Side-chain changes in a minibinder against a YafO family toxin

The site on this target, a type II toxin-antitoxin system YafO family toxin from Pseudomonadaceae, mixes charge with hydrophobic surface. An acidic loop carries a leucine and a tyrosine, and the acidic C-terminus lies nearby. A binder had to cover the nonpolar groups while compensating the carboxylates for the water they lost. All structures and outcomes here were computed from models of the interface, and none was measured.

Target sequence: MKAIVRINPRTYDSFFAPVAKQYPGLIDKLIRDFKRYVDSDRNYQPSYFGRDCPYVEPPLAYSSRLMHLHLNLSPSGFPHSKPRNDRTSDTALVYVRGELDDYQYSLLAVFHPDAHHLARDSKMMNYLARIAKDFREEY

Starting binder, 84 residues: MSLLLLLRALRRAQKAMRIVEREEAQRRRDDRDDEASSRLGEAFAELAEMVLAFILFMDRDDDAYEAFKDRLRSFLRRHRDRLR

Predicted starting complex, target first:
């Protein structure tokens, strides 16, 4: 199965460009690694990928199936001995999968640093959730 | 039979058809393909049959709508595989 993984053009400037400047090459690496991750039904897991779960609030984020994947951007990543569900961090990739066309993925943001604090900003989260909803209406 | 549920199913089938049309348009830009019209006709016929099957079972099976969406997902995967 060959997923189509793209950075969402509506969110790049606000939610990817700053981290791309701080970590040159990260965005390209993330697209490649995320594609392999989902193509393998999440069996291939780079050392910097961690817990992968839905946002449960605000309500629109939950209903729009907005997801987050914890990232460890340190050089060594998460310890291999740590179970995936325990691999948590203050950095997260925010993404959404298509509703009918489930080969389609839109990467919406990298929250870094303080991803848990950023996720409490209801205005920002509702903004991302509407974009996720629009993506799932298309796909 | 709920009219709202039928409308939701029709909108999902329409969405699936738009996805197919977009993929066919992209393929035409990438290479020449004289069979696109035939594949679009086959896609429309298959989607119509799925809607008719849903109509038949929508009052008999509480899970019919979710099963219908799963059939749409499987259909879209098969269509993409044909284009490869």
């Amino acid at each position: 199965m060959k997923a189509i993984v793209r950075i969402n053009p509506r969110t790049y400037d606000s939610f990817f460009a700053p981290v791309a400047k701080q970590y040159p090459g990260l965005i390209d690496k993330l697209i490649r690694d995320f594609k392999r991750y989902v193509d393998s039904d999440r069996n291939y897991q780079p050392s910097y990928f961690g817990r992968d779960c839905p946002y449960v609030e605000p309500p629109l984020a939950y209903s729009s199936r907005l997801m987050h994947l914890h990232l460890n951007l340190s050089p060594s990543g998460f310890p291999h001995s740590k179970p995936r569900n325990d691999r948590t961090s203050d950095t997260a990739l925010v993404y959404v999968r298509g509703e009918l066309d489930d080969y389609q993925y839109s990467l919406l943001a990298v929250f870094h640093p303080d991803a848990h604090h950023l996720a409490r900003d209801s205005k920002m989260m509702n903004y991302l959730a509407r974009i996720a909803k629009d993506f799932r209406e298309e796909y | 039979m709920s009219l709202l549920l039928l409308l939701r199913a029709l909108r999902r089938a329409q969405k699936a058809m738009r996805i197919v049309e977009r993929e066919e348009a992209q393929r035409r830009r990438d290479d020449r393909d004289d069979e696109a019209s035939s594949r679009l006709g086959e896609a429309f016929a298959e989607l119509a049959e799925m809607v008719l099957a849903f109509i038949l079972f929508m009052d008999r099976d509480d899970d019919a709508y979710e099963a219908f969406k799963d059939r749409l997902r499987s259909f879209l995967r098969r269509h993409r595989d044909r284009l490869r």

The starting design faced the site with helices 1 and 3 and served as the first running best. Each mutant was made from the running best and compared with it.

1. Binder Arg73 to Glu was combined with Leu76 to Phe, both in helix 3. Arg73 had hydrogen-bonded to the backbone of target Glu99, and both residues had rested against target Leu100. Predicted affinity fell sharply, and the model could not place the binder reliably. A carboxylate facing the acidic loop may have been repelled, or the larger ring may have fitted poorly; the two effects were not separated.

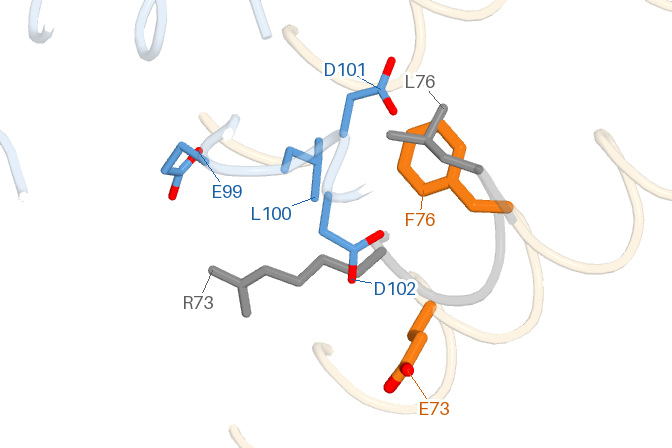
Arg73 to Glu and Leu76 to Phe near target Glu99, Leu100, Asp101 and Asp102, with old side chains gray, new ones orange and target residues blue. Throughout, dashed lines are the polar contacts of just the one model drawn; a bond that most other predictions lack is treated as absent in the text.

2. Lys15 to Gln, in helix 1, was paired with Arg73 to His. Lys15 had formed a salt bridge with target Glu99, hydrogen-bonded to the Arg136 backbone and touched Leu100, Glu137 and Tyr139, while Arg73 had held the Glu99 backbone and Leu100. The mutant scored below the running best, with an uncertain binding geometry. Both replacements were shorter and largely neutral, which probably suited the acidic surface less well.

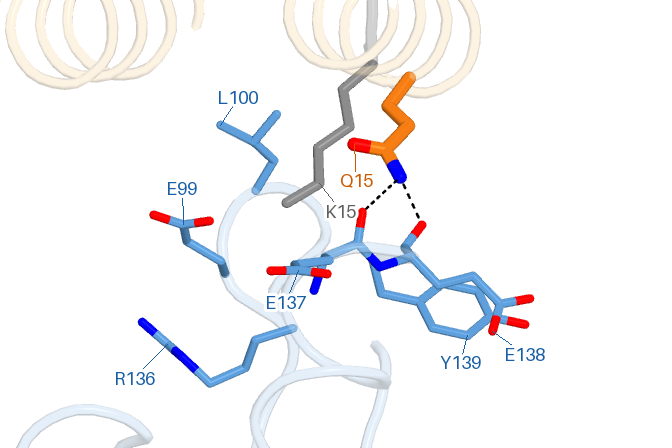
Lys15 to Gln beside target Glu99, Leu100 and Arg136 through Tyr139.

3. Ile19 to Lys was made together with Arg84 to Phe. Ile19, in helix 1, had lain against target Asp101 and Tyr139, whereas the terminal Arg84 had no steady partner on the target. Predicted affinity was much lower, and no dependable complex emerged. Loss of the branched hydrocarbon against Tyr139 was a plausible cause, although neither change was tested alone.

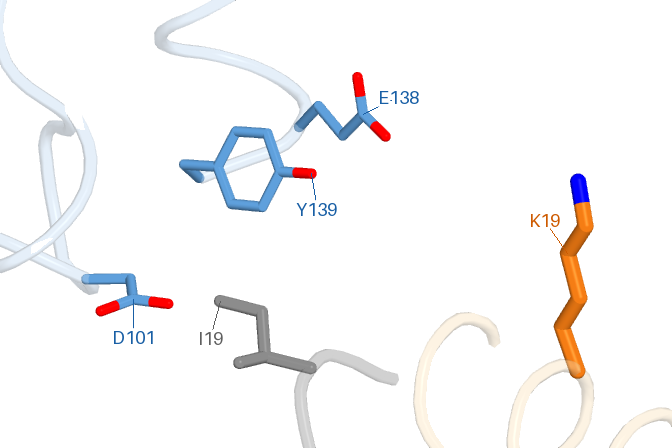
Ile19 to Lys, overlaid on the earlier design's pose, with target Asp101, Glu138 and Tyr139.

4. Leu76 to Val shortened a helix 3 side chain that had contacted target Leu100. The change was predicted to be neutral and was not kept. Val76 touched target Asp101 instead, and binder Asp81 gained a hydrogen bond to target Tyr103. The position appeared to tolerate a smaller aliphatic group, perhaps because other binder residues still covered Leu100.

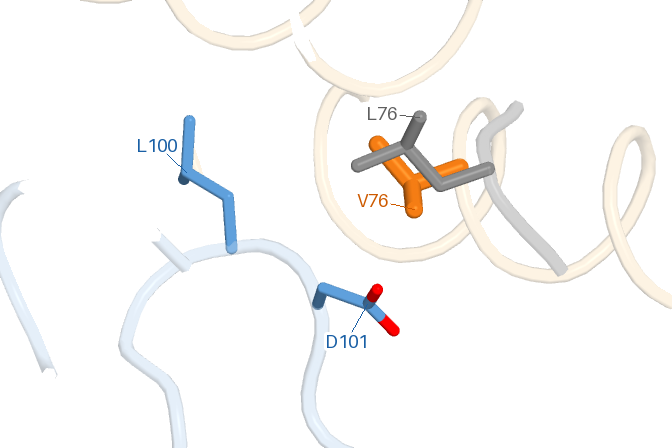
Leu76 to Val next to target Leu100 and Asp101.

5. Arg80 to Ala truncated a residue late in helix 3 that had formed a salt bridge with target Asp101 and lain against Tyr103. This was predicted to be strongly deleterious, and the binder's placement became uncertain. A methyl group offers neither charge nor reach, so the result suggested that one or both arginine interactions anchored this end of the interface.

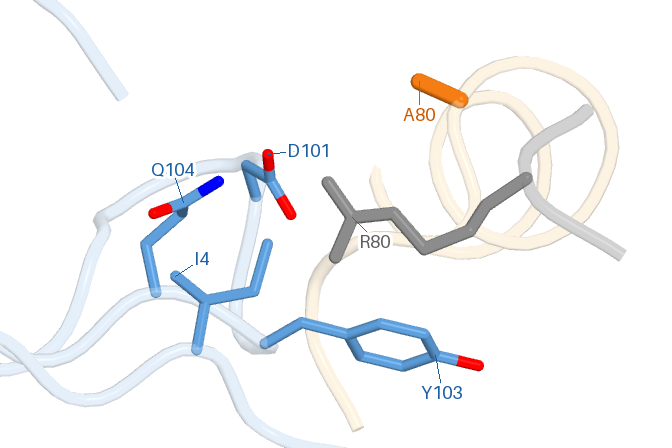
Arg80 to Ala, superimposed on the earlier pose, with target Ile4, Asp101, Tyr103 and Gln104.

6. Leu3 to Glu altered the start of helix 1, where the leucine had made no consistent contact with the target. Predicted affinity rose, and this mutant became the running best. Glu3 also stayed clear of the target, so the contacts did not explain the gain. Glutamate often stabilizes the first turn of a helix, but that remained a conjecture here.

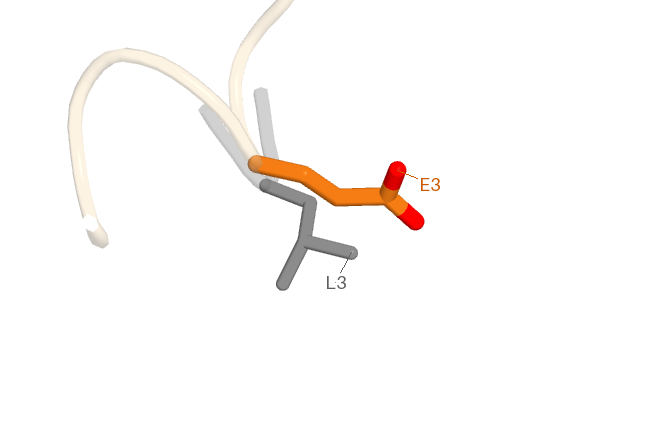
Leu3 to Glu, with no target residue close enough to be drawn.

7. Lys15 to His was combined with Glu23 to His in helix 1. Lys15 had bound target Glu99 and the Arg136 backbone while touching Leu100 and Glu137 through Tyr139; Glu23 had sat near the like-charged Asp101. The mutant scored far below the running best and yielded no trustworthy arrangement. Any relief of repulsion at position 23 was possibly outweighed by the loss of the long, charged lysine.

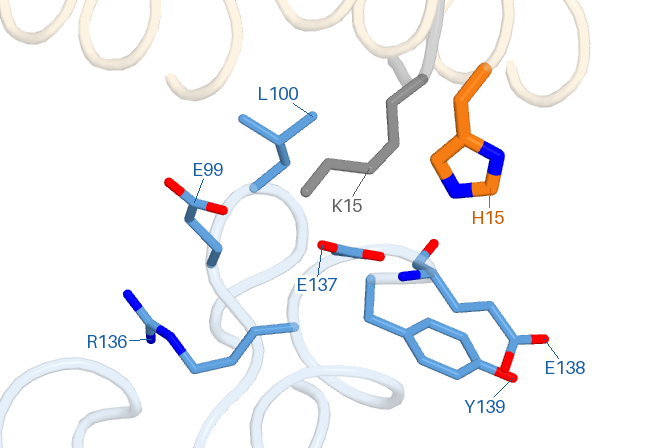
Lys15 to His with target Glu99, Leu100 and Arg136 through Tyr139.

8. Lys15 to Arg, Arg22 to Lys and Arg80 to Phe were introduced together. Lys15 had linked target Glu99 to the C-terminal residues, Arg22 in helix 1 had grazed Glu138 and Tyr139, and Arg80 had engaged Asp101 and Tyr103. The mutant was predicted to bind much more weakly, in a poorly defined orientation. Phenylalanine could not form the Asp101 salt bridge, which may have sufficed to explain the drop, leaving the charge-preserving changes unassessed.

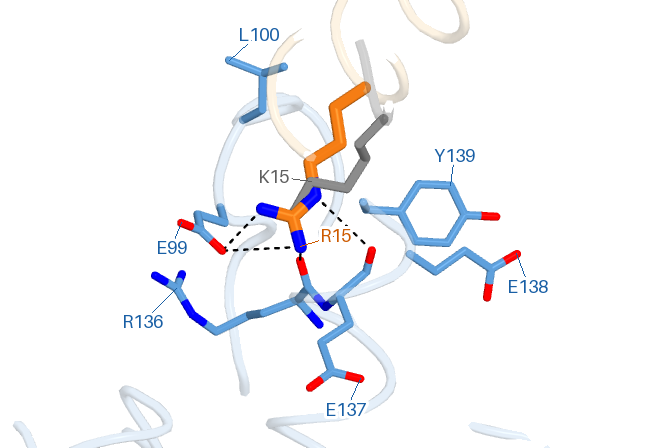
Lys15 to Arg alongside target Glu99, Leu100 and Arg136 through Tyr139.

9. Lys15 to Leu was tested alone, replacing the partner of target Glu99, the Arg136 backbone and nearby side chains. Predicted affinity fell. The binder shifted, and Leu15 met target Leu100, Asp101 and Tyr139 without the lysine's salt bridge or hydrogen bond. Binder Arg12 gained a hydrogen bond to the Glu137 backbone and Arg22 a salt bridge with Asp101, while Ile19 moved from Tyr139 to Leu100 and Arg73 left Leu100. The rearrangement apparently did not make up for the missing amine.

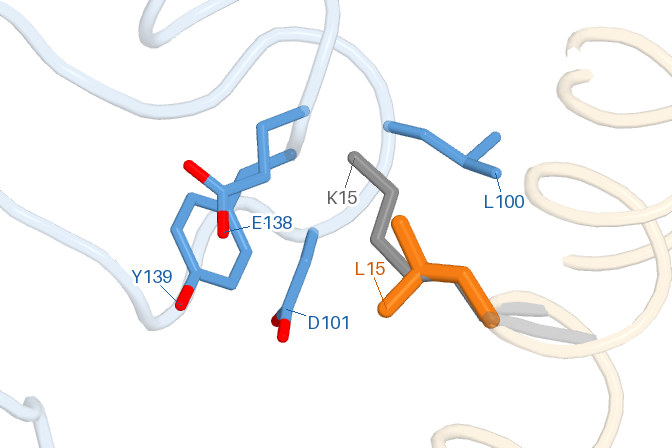
Lys15 to Leu, with the old binder laid onto the new pose, near target Leu100, Asp101, Glu138 and Tyr139.

10. Lys15 to Ala, Ile19 to Leu and Arg80 to Lys were made at once. The original residues had held, respectively, target Glu99 and the C-terminal segment, Asp101 and Tyr139, and Asp101 and Tyr103. Predicted affinity fell steeply, and the model settled on no reliable complex. Alanine removed the polar links at position 15, but the two conservative changes may also have contributed.

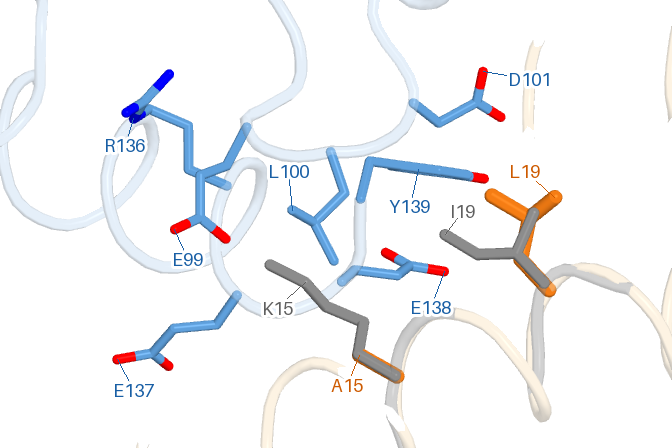
Lys15 to Ala and Ile19 to Leu, overlaid on the earlier pose, with target Glu99 through Asp101 and Arg136 through Tyr139.

11. Arg12 to Thr was paired with Ala16 to Lys, a turn apart in helix 1. Arg12 had formed a salt bridge with target Glu99 and touched Leu100, which Ala16 had only brushed. The pair was predicted to be highly deleterious, and the docking was uncertain. Net charge was unchanged, so the cause may have been the lost salt bridge, crowding of Leu100 by the lysine, or both.

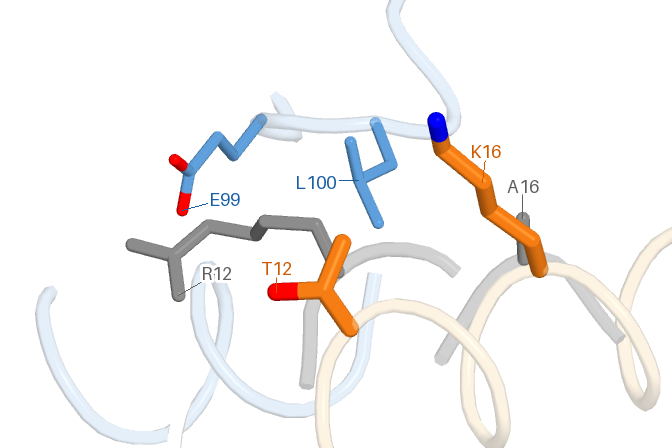
Arg12 to Thr and Ala16 to Lys near target Glu99 and Leu100.

12. Arg80 to Leu put an aliphatic group where arginine had paired with target Asp101 and touched Tyr103. Predicted affinity was far lower. Leu80 still contacted Tyr103, but the salt bridge was gone, and binder Glu23 no longer lay close to Asp101. Nonpolar contact with the tyrosine therefore seemed insufficient without a partner for the aspartate.

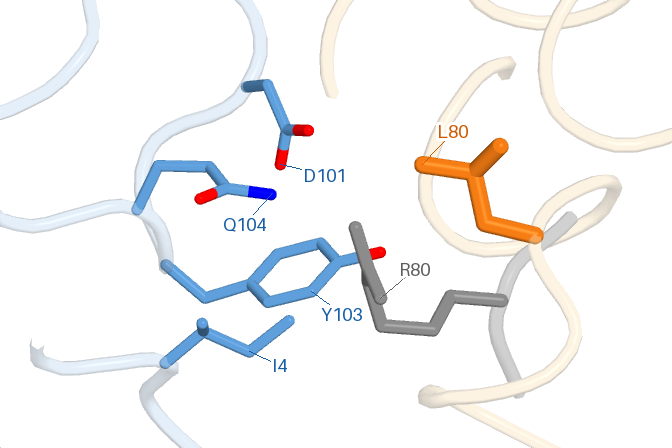
Arg80 to Leu with target Ile4, Asp101, Tyr103 and Gln104.

13. Arg80 to Asp reversed the charge of the residue that had engaged target Asp101 and Tyr103. The mutant scored far below the running best, and its position on the target was unresolved. A short carboxylate would be expected to repel Asp101 and cover little of the tyrosine ring.

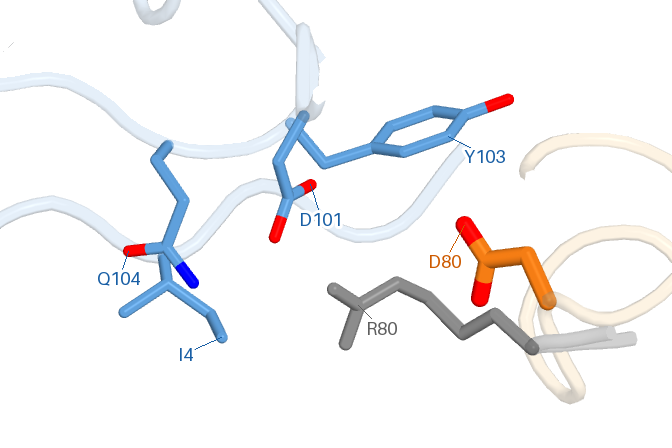
Arg80 to Asp beside target Ile4, Asp101, Tyr103 and Gln104.

14. Arg73 to His and Arg77 to Thr replaced arginines on successive turns of helix 3. Arg73 had contacted the target's Glu99 backbone and Leu100, while Arg77 had formed a salt bridge with Asp102 and touched Tyr103. Much weaker binding was predicted, with no convincing placement. Removing two long cations probably left the acidic loop poorly compensated, although the share of each was unknown.

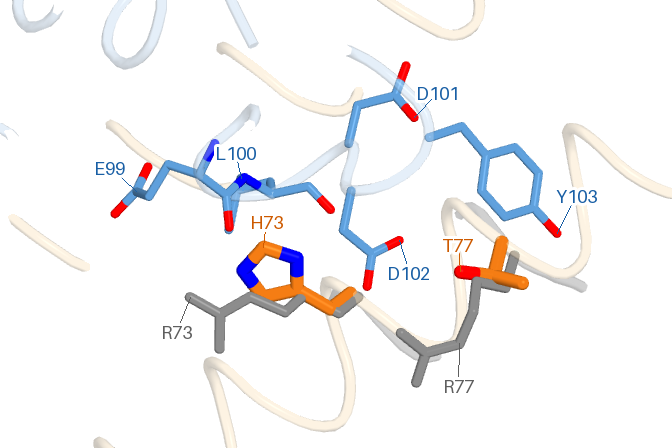
Arg73 to His and Arg77 to Thr, superimposed on the earlier pose, with target Glu99 through Tyr103.

15. Phe44 to Arg in helix 2, Met58 to Gly in a loop and Asp81 to Glu in helix 3 were combined. Only Asp81 had reached the target, lightly touching Tyr103. Predicted affinity was higher, and all three changes entered the running best. None of the new residues made a steady target contact, so the interface offered no explanation and no single change could be credited.

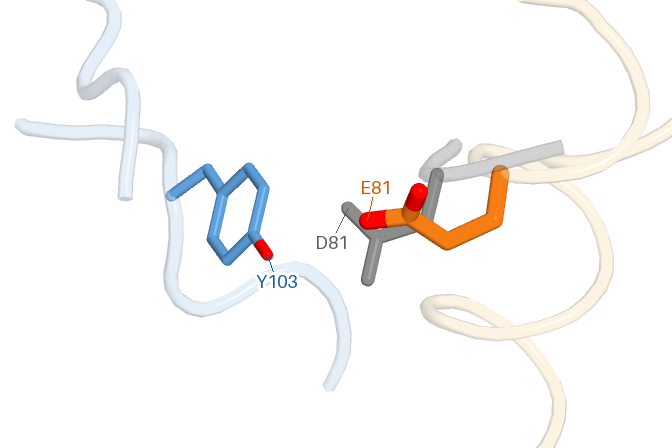
Asp81 to Glu near target Tyr103.

16. Arg77 to Lys exchanged the cation that had paired with target Asp102. Predicted affinity was essentially unchanged, and the running best kept its arginine. Lys77 preserved the salt bridge and also touched Tyr103, suggesting that either long, positive side chain could serve here.

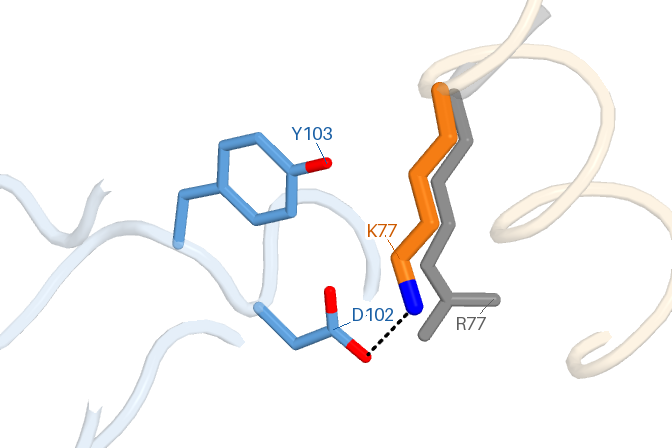
Arg77 to Lys with target Asp102 and Tyr103.

17. Glu23 to Gln was made with Arg82 to Leu. Glu23 had placed a negative charge near target Asp101, and Arg82, in helix 3, had lacked any lasting target contact. The mutant was predicted to bind more tightly and became the running best. Gln23 just grazed Asp101, and Leu82 remained off the interface. Swapping a carboxylate for a similarly sized amide plausibly relieved repulsion, though its effect was not isolated.

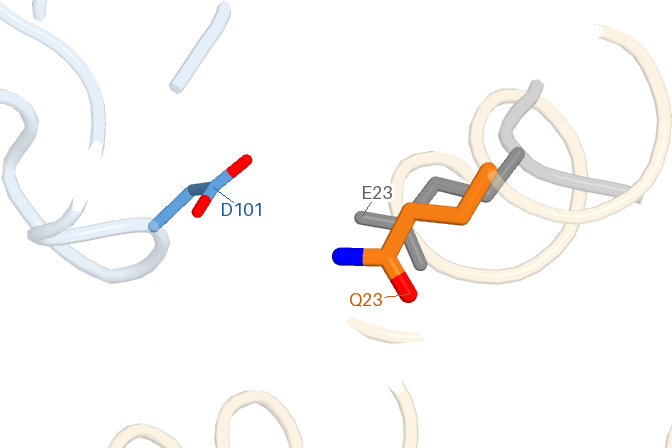
Glu23 to Gln next to target Asp101.

18. Arg80 to Trp placed a large aromatic group at the position that had bound target Asp101 and Tyr103. The mutant scored below the running best. Trp80 kept contact with Tyr103 but formed no salt bridge, and binder Lys15 lost touch with target Glu137. The broad indole may have recovered some packing, but it apparently could not replace the charge.

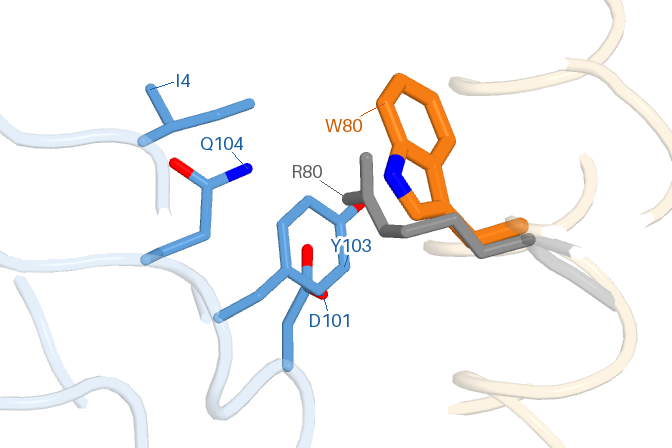
Arg80 to Trp among target Ile4, Asp101, Tyr103 and Gln104.

Mutant 17 was the best design overall, with a confidently modelled interface and a predicted affinity far above that of the start. It carried Leu3 to Glu, Glu23 to Gln, Phe44 to Arg, Met58 to Gly, Asp81 to Glu and Arg82 to Leu.

Final binder: MSELLLLRALRRAQKAMRIVERQEAQRRRDDRDDEASSRLGEARAELAEMVLAFILFGDRDDDAYEAFKDRLRSFLRRHRELLR

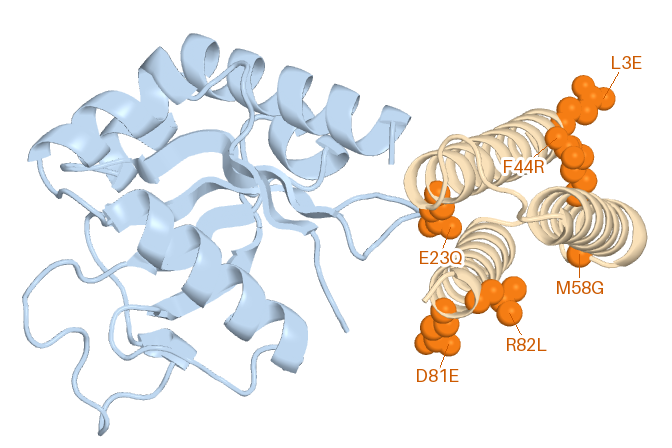
The final complex, with the target pale blue, the binder pale orange and side chains that differ from the start as orange spheres.

The predictions favored long, positive binder side chains matched to particular target carboxylates. Single changes gave the clearest support to Arg80, against Asp101 and Tyr103, and to Lys15, linking Glu99 with the Arg136 backbone. Either arginine or lysine at position 77 suited Asp102. Arg12 and Arg73 also engaged Glu99 but were changed only in combinations, and Lys69, another partner of Glu99, was never varied.

Aliphatic binder residues supplied nonpolar cover: Leu72 and Leu76 on target Leu100, with valine tolerated at 76, and Ile19 on target Tyr139. A neutral amide at position 23 appeared preferable to an acid beside Asp101, and changes away from the interface brought further predicted gains that contacts did not explain. The predictions argued against pointing carboxylates at the acidic loop and against trading its salt bridges for small or hydrophobic side chains.